# Fitting a nanobody to the helices of an HxlR regulator

A tryptophan sits on one helix of this binding site, offering a broad aromatic ring to anything that docks there. Another helical stretch supplies nonpolar and charged side chains, and a loop adds a glutamate. The target is an HxlR-family DNA-binding transcriptional regulator from Bacillota, and the binder is a 121-residue nanobody.

Target sequence: MAKKKSEFENPYEEKCSIVYAMSLIGAKWKIPVLWHLAHYEILHYNELKRHLKGVTNTVLTRCLRELEQDSIVLRKSDGSVPPSVTYELTDLGKELIPALNGLYKWGDDHKTNASKI

Starting nanobody: EVQLVESGGGVVQPGGSLRLSCAASGFTLSIGILSWVRQAPGKGPEWVSYIFLRSGYTRYADSVKGRFTISRDNSKNTLYLQMNSLRPEDTALYYCAKPKFLGIFGSADLSSQGTLVTVSS

Predicted structure:
Amino acid sequence: MAKKKSEFENPYEEKCSIVYAMSLIGAKWKIPVLWHLAHYEILHYNELKRHLKGVTNTVLTRCLRELEQDSIVLRKSDGSVPPSVTYELTDLGKELIPALNGLYKWGDDHKTNASKI
Amino acid sequence: EVQLVESGGGVVQPGGSLRLSCAASGFTLSIGILSWVRQAPGKGPEWVSYIFLRSGYTRYADSVKGRFTISRDNSKNTLYLQMNSLRPEDTALYYCAKPKFLGIFGSADLSSQGTLVTVSS
Repeated sequence: MAKKKSEFENPYEEKCSIVYAMSLIGAKWKIPVLWHLAHYEILHYNELKRHLKGVTNTVLTRCLRELEQDSIVLRKSDGSVPPSVTYELTDLGKELIPALNGLYKWGDDHKTNASKI
Repeated sequence: EVQLVESGGGVVQPGGSLRLSCAASGFTLSIGILSWVRQAPGKGPEWVSYIFLRSGYTRYADSVKGRFTISRDNSKNTLYLQMNSLRPEDTALYYCAKPKFLGIFGSADLSSQGTLVTVSS
């Protein structure tokens, strides 16, 4: 995201930290990918796809490429023939987990507050 | 069948130390994330620290960073929290949890009962 010199612009074009974070992880399948890589730590493409029921190959491949380009996911080849590729979170990607857990907790509390009365 | 059982809480003076233990039974500490969570009286739960079980990668809340250390002993199937330089604001019920990180996909949460840590003179 390019730096901007602005006073009152579209929030999605400003240096707002939460908007920046959502630009990296806000697409439909990215958080589910992050969750599974946090849990299993290392997954092959097909393993990940089997966990993510309903995702197409085209969508998952784009999702992983974008997460890799943003340094959130690391793609590794194991050197086999044909190559066996794994995915895992980078240290940067692991740093997102507490923030996501905070958002999860907020959502869980809000959901249960409706039953409080 | 599966459970987490914690121990090691108590009363300690400011500046003191305690070590909490969390023993897993019915499963091994091999994959996923395990965490320490605390809840002060009248407040909501607050994560304290977590560990990625396969890699050993750890993270801490800013409020405890530099004072608390999460670790594990795989031979004892046990998670630890070493708490140093304790402050009155660390007073809380502490428990370990296997968080609902797959909760988007419906995984059950697992947590221990909790052990009280009181920091007061």

Every structure and every effect on binding here is a computational prediction, not a measurement. Residues are numbered sequentially along each chain, with no antibody numbering scheme. Each round mutates the best design so far, called the template.

At the start, the nanobody's second binding loop, CDR2, rests F52 against target A38, K94 and I97. Its third loop, CDR3, gathers F101, L102 and I104 around the target's tryptophan, W35.

## The glutamate loop and the tryptophan

Round 1 tries R54L and Y57H, and the predicted binding outlook is strongly negative. In the template, R54 hydrogen-bonds to the backbone of target Y40, bonds through its own backbone to E41, and lies against E41 and I42. Binder Y57 leans on target D91 and K94. The variant cannot be placed reliably, and either mutation could be responsible.

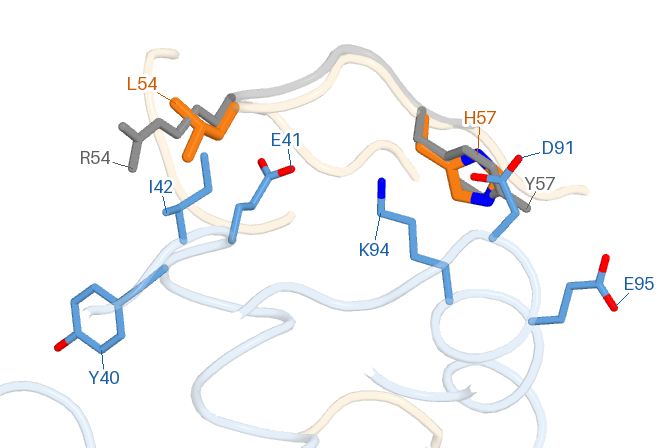
R54L and Y57H overlaid on the template's pose near target E41, I42, D91 and K94, with old side chains gray, new ones orange and target residues blue. Dashes in these pictures mark polar contacts in a single prediction; the text follows the consensus of the predictions, so the two can differ.

In round 2, R54K and F101V reduce predicted target engagement. Lysine keeps the charge at 54 but lacks arginine's flat tip, while valine removes the ring that touches target W35 and I97. Lost contact surface is a plausible cause, though there is no dependable pose to confirm it.

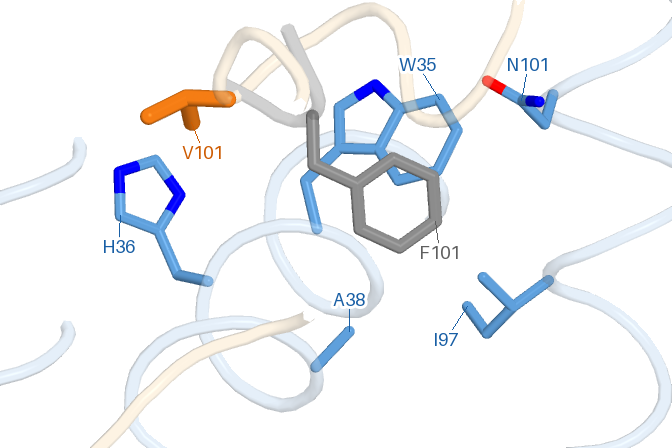
F101V overlaid on the template's pose, near target W35 and I97.

Round 3 pairs F101H with F105Y, and the computed verdict is a loss. Both mutations keep a ring but make it more polar, one beside target W35 and I97, the other beside target H36. Burying polar groups without partners could be costly, but the variant's position is too uncertain to say.

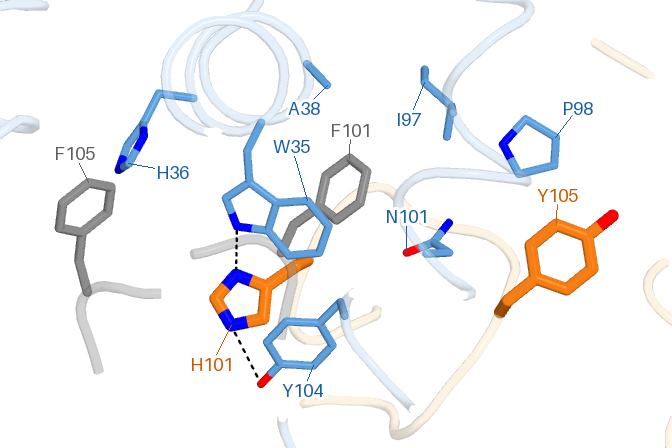
F101H and F105Y with target W35, H36 and I97.

## CDR1 and its neighbors

For round 4's G32Y, R59E, I104F and F105L, the modelled outlook is much poorer. Binder G32 shares a backbone hydrogen bond with target H39, a close approach that a tyrosine might obstruct. R59E puts a negative charge where arginine meets target E95, and the other mutations reshape side chains touching target W35 and H36. No convincing complex emerges.

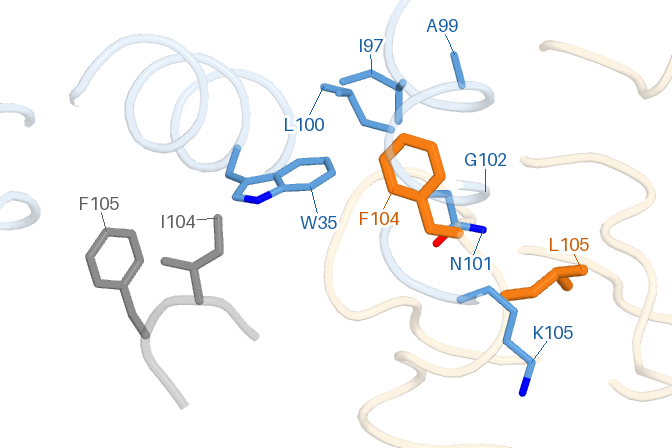
I104F and F105L overlaid on the template's pose, near target W35, I97 and N101.

Round 5 brings I33L and L53T, and predicted engagement falls sharply. Binder I33 only grazes target A38 and I97, and binder L53 only brushes target E41. Such light contacts do not explain why the variant has no reliable pose.

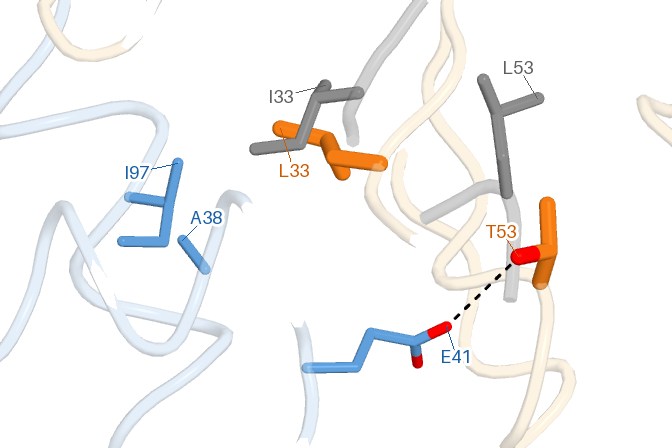
I33L and L53T with target A38, E41 and I97.

Round 6 tests I31T and Y57F, and the computed verdict is a gain. Binder I31 rests on target Y40, whereas T31 just skims H39, Y40 and E41. Without its hydroxyl, the ring at 57 keeps target D91 and K94 and adds E95.

Elsewhere, binder G32 gains a backbone hydrogen bond to target E41, and F101 trades target W35 for H36 and H39. Binder R54 loses its bond to target Y40, and K100 leaves target Y104. The benefit cannot be assigned to one mutation, and both enter the template.

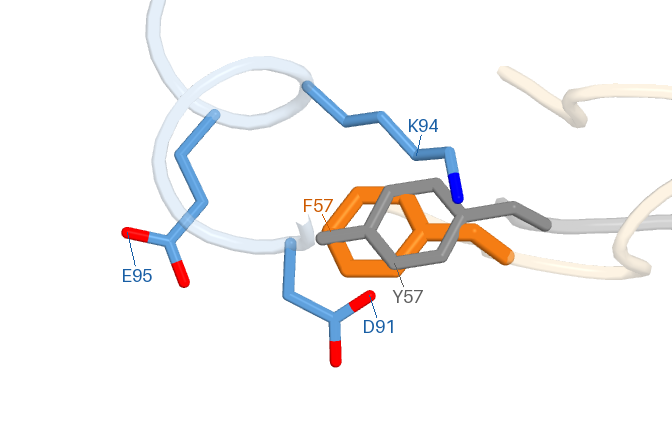
Y57F with target D91, K94 and E95.

## Between the helices

Round 7 combines I33V and F52G, with a strongly negative predicted outlook. In this template, I33 contacts target I97, while F52 spans target A38, E41, K94 and I97. Trimming one side chain and deleting the other probably leaves a gap between the helices, and the variant has no trustworthy placement.

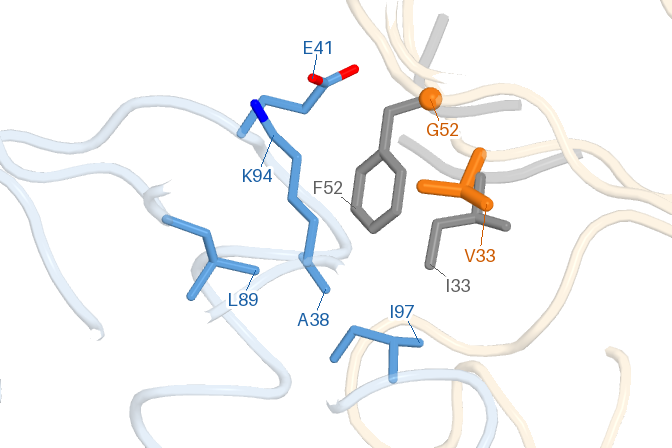
F52G and I33V overlaid on the template's pose, near target A38, K94 and I97.

In round 8, I33S and F52H leave modelled engagement far below the template's. Histidine keeps a ring at 52, but both replacements are smaller and more polar, and again no clear pose results. The surface around target I97 seems to prefer substantial nonpolar partners.

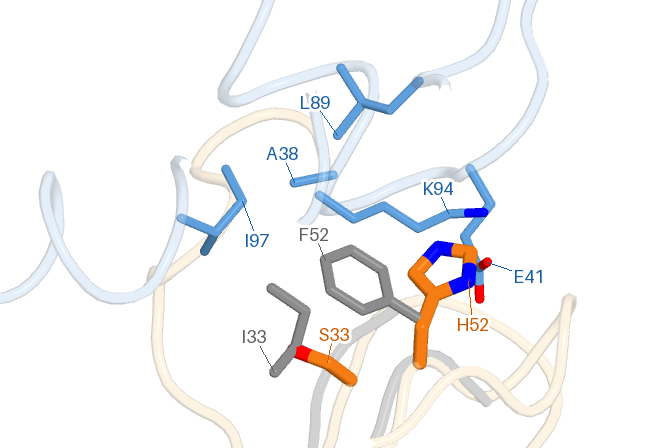
F52H and I33S overlaid on the template's pose, near target A38, K94 and I97.

## CDR3 along the helical face

Round 9 makes F101G, L102G, I104L and S107P, and the computed verdict is a large gain. The nanobody shifts on the target. Binder F101 had lain against target H36, H39 and Y40, and G101 instead makes a backbone hydrogen bond to H39. Binder L102 had pressed on target W35, which G102 only brushes.

Position 104 moves from target P32 to I97, P98 and N101, with a backbone hydrogen bond to N101. Binder S107 had grazed target Y104, and P107 has no consistent partner in this model. The glycines may let the loop take a path that seats leucine on the helix, though no mutation is isolated. All four carry forward.

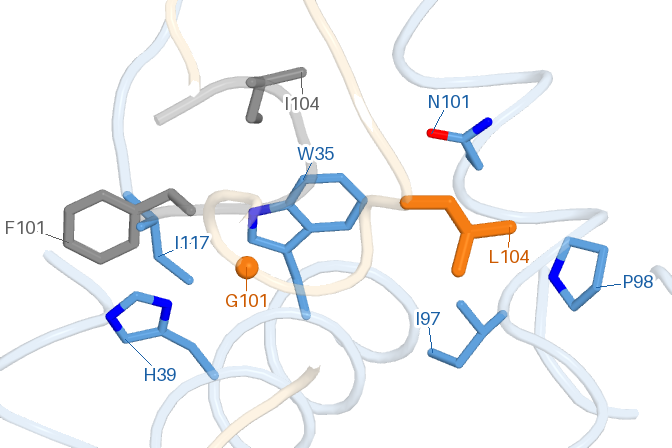
I104L and F101G with the old binder overlaid on the new pose, near target W35, H39, I97, P98 and N101.

## The CDR2 side of the interface

Round 10 introduces G32K, R54G, S55M and R59I, and the predicted outlook is far worse. Binder G32, R54 and S55 all make backbone hydrogen bonds to target E41, so changing their bulk and flexibility may disturb a shared arrangement. The new side chains also cannot reproduce S55's hydrogen bond to target K94 or R59's salt bridge to target E95. The variant's pose is unresolved.

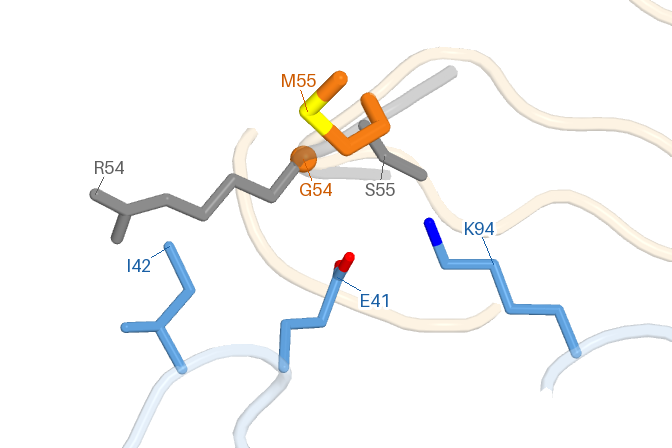
S55M and R54G overlaid on the template's pose, near target E41, I42 and K94.

With Y50F, F52A, P99Y and G101T in round 11, predicted engagement drops steeply. Y50F removes the hydroxyl that bonds to the backbone of target K94. F52A removes a ring touching target A38, E41, L89, K94 and I97. The other two add bulk near target H39, which P99 skims and G101 hydrogen-bonds. Without a reliable complex, any of these could be to blame.

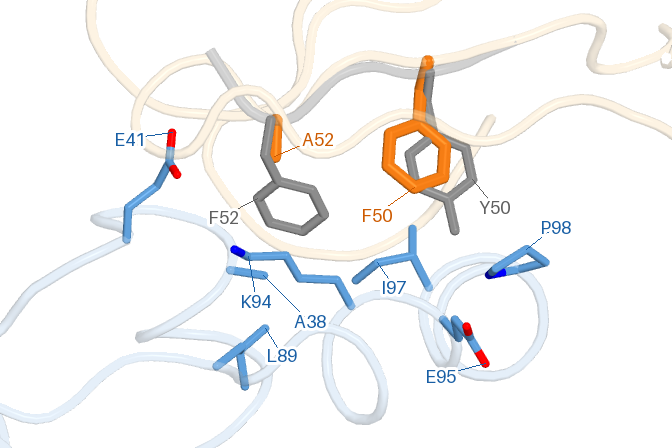
F52A and Y50F overlaid on the template's pose, near target A38, K94, I97 and P98.

Round 12 tries R54Y, R59I, K100G and L104I, and the computed verdict is a loss. Y54 preserves arginine's contacts with target E41 and I42, and binder position 100 remains peripheral. I59 touches target K94 and P98 but gives up the E95 salt bridge.

The pose shifts, and I104 lands on target W35, abandoning leucine's contacts with I97, P98 and N101. Binder I33, Y50 and F52 also lose contacts. Isoleucine branches closer to the backbone than leucine and may fit that spot less well, although the other mutations could drive the shift.

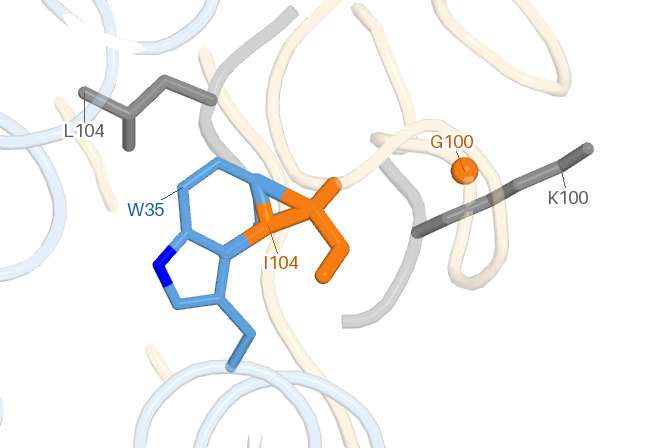
L104I and K100G with the old binder overlaid on the new pose, near target W35.

For G32R and S55W in round 13, the modelled outlook is strongly negative. Two small residues whose backbones bond to target E41 become very large ones. Crowding around the glutamate is a reasonable guess, since the variant finds no clear docking position.

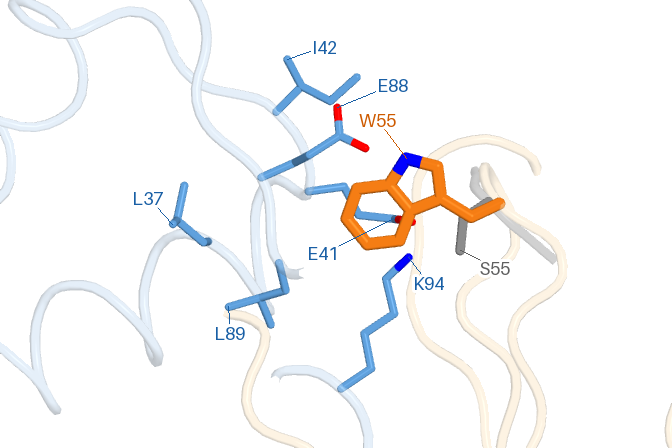
S55W overlaid on the template's pose, near target E41, I42 and K94.

## The nonpolar patch and the charged rim

Round 14 makes F57D and G103F, and predicted engagement improves. G103 had only skimmed target W35, I97 and N101. F103 nestles against all three, reaches target I31 and L100, and makes a backbone hydrogen bond to N101. Its ring appears to fill a largely nonpolar space.

At the rim, F57's packing against target D91 and K94 gives way to a D57 salt bridge with K94, though the like-charged D91 is close. Binder R59 gains a salt bridge to that aspartate, perhaps easing the repulsion, and G101 gains a backbone bond to target W35. Binder Y50 and S55 lose their hydrogen bonds to target K94. The mutations share the credit and join the template.

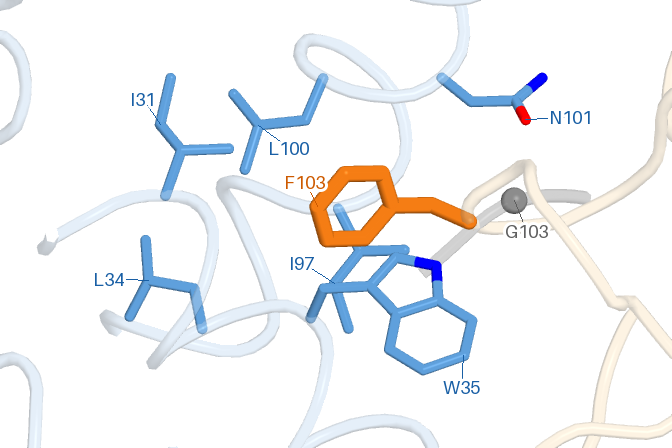
G103F with target I31, L34, W35, I97, L100 and N101.

Round 15 tests S55H and D57Y, and the computed verdict is a large loss. Histidine replaces the serine that hydrogen-bonds to target E41, and tyrosine removes the salt bridge to target K94. No dependable pose remains. The starting design docks with Y57, which casts some suspicion on H55, but the surroundings have changed since then.

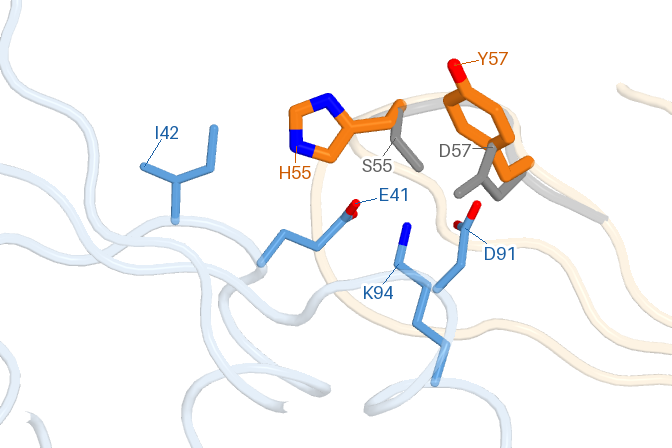
D57Y and S55H overlaid on the template's pose, near target E41, D91 and K94.

Round 16 brings T31Y and S55Q, and the predicted outlook is about neutral. Binder Y31 rests on target Y40, which threonine only brushes. Q55 keeps the backbone bond to target E41, lies against E41 and I42, and hydrogen-bonds to E88 and K94. Meanwhile, serine's side-chain bond to E41 goes, as does the packing of binder R59 on target K94 and binder F105 on target N101. These changes may cancel out, and the template stays.

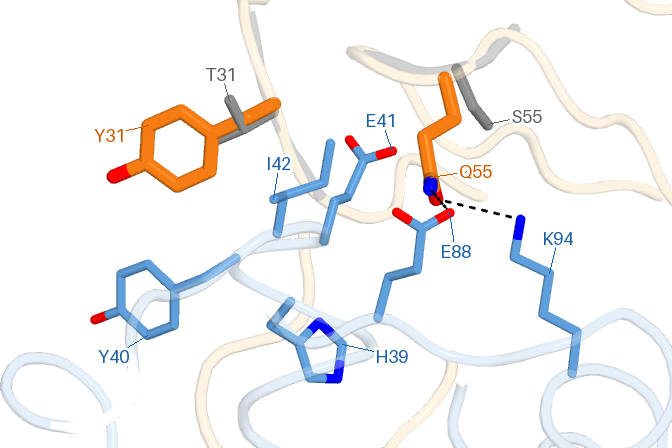
S55Q and T31Y with target Y40, E41, E88 and K94.

## The whole interface

The best design is the template from round 14, carrying I31T, Y57D, F101G, L102G, G103F, I104L and S107P. It has a confidently modelled interface and is predicted to bind far better than the start.

Final nanobody: EVQLVESGGGVVQPGGSLRLSCAASGFTLSTGILSWVRQAPGKGPEWVSYIFLRSGDTRYADSVKGRFTISRDNSKNTLYLQMNSLRPEDTALYYCAKPKGGFLFGPADLSSQGTLVTVSS

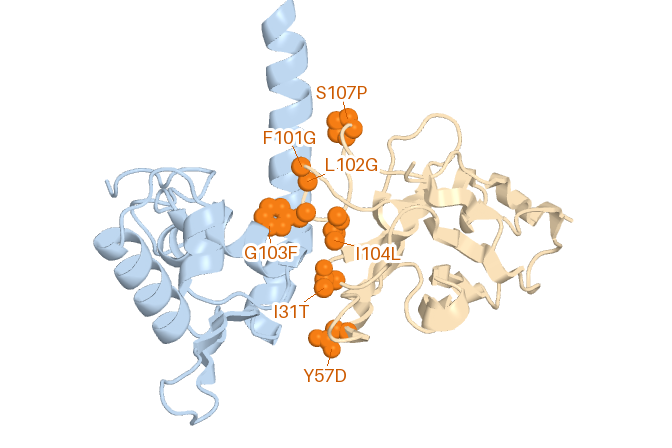
The final complex, with the target pale blue, the binder pale orange and side chains that differ from the start as orange spheres.

The predictions favor a nonpolar core around target I97, built from binder I33, F52, F103 and L104, with W47 and Y50 covering target P98. In CDR3, they favor glycines at 101 and 102, whose backbones bond to target W35. The aromatic ring at 103 and leucine at 104 then pack against the target while the backbone of 103 to 105 bonds to target N101.

Around target E41, the preferred design offers backbone hydrogen bonds from G32 and positions 53 to 55. Serine suits 55, and glutamine appears tolerated. At the rim, binder D57 and R59 complement the charges of target K94 and D91.

The predictions argue against large side chains at binder position 32, smaller or more polar ones at 52, replacing I33 or R59, and methionine or rings at 55. Every round changes several residues together, so each of these preferences is an inference from combinations.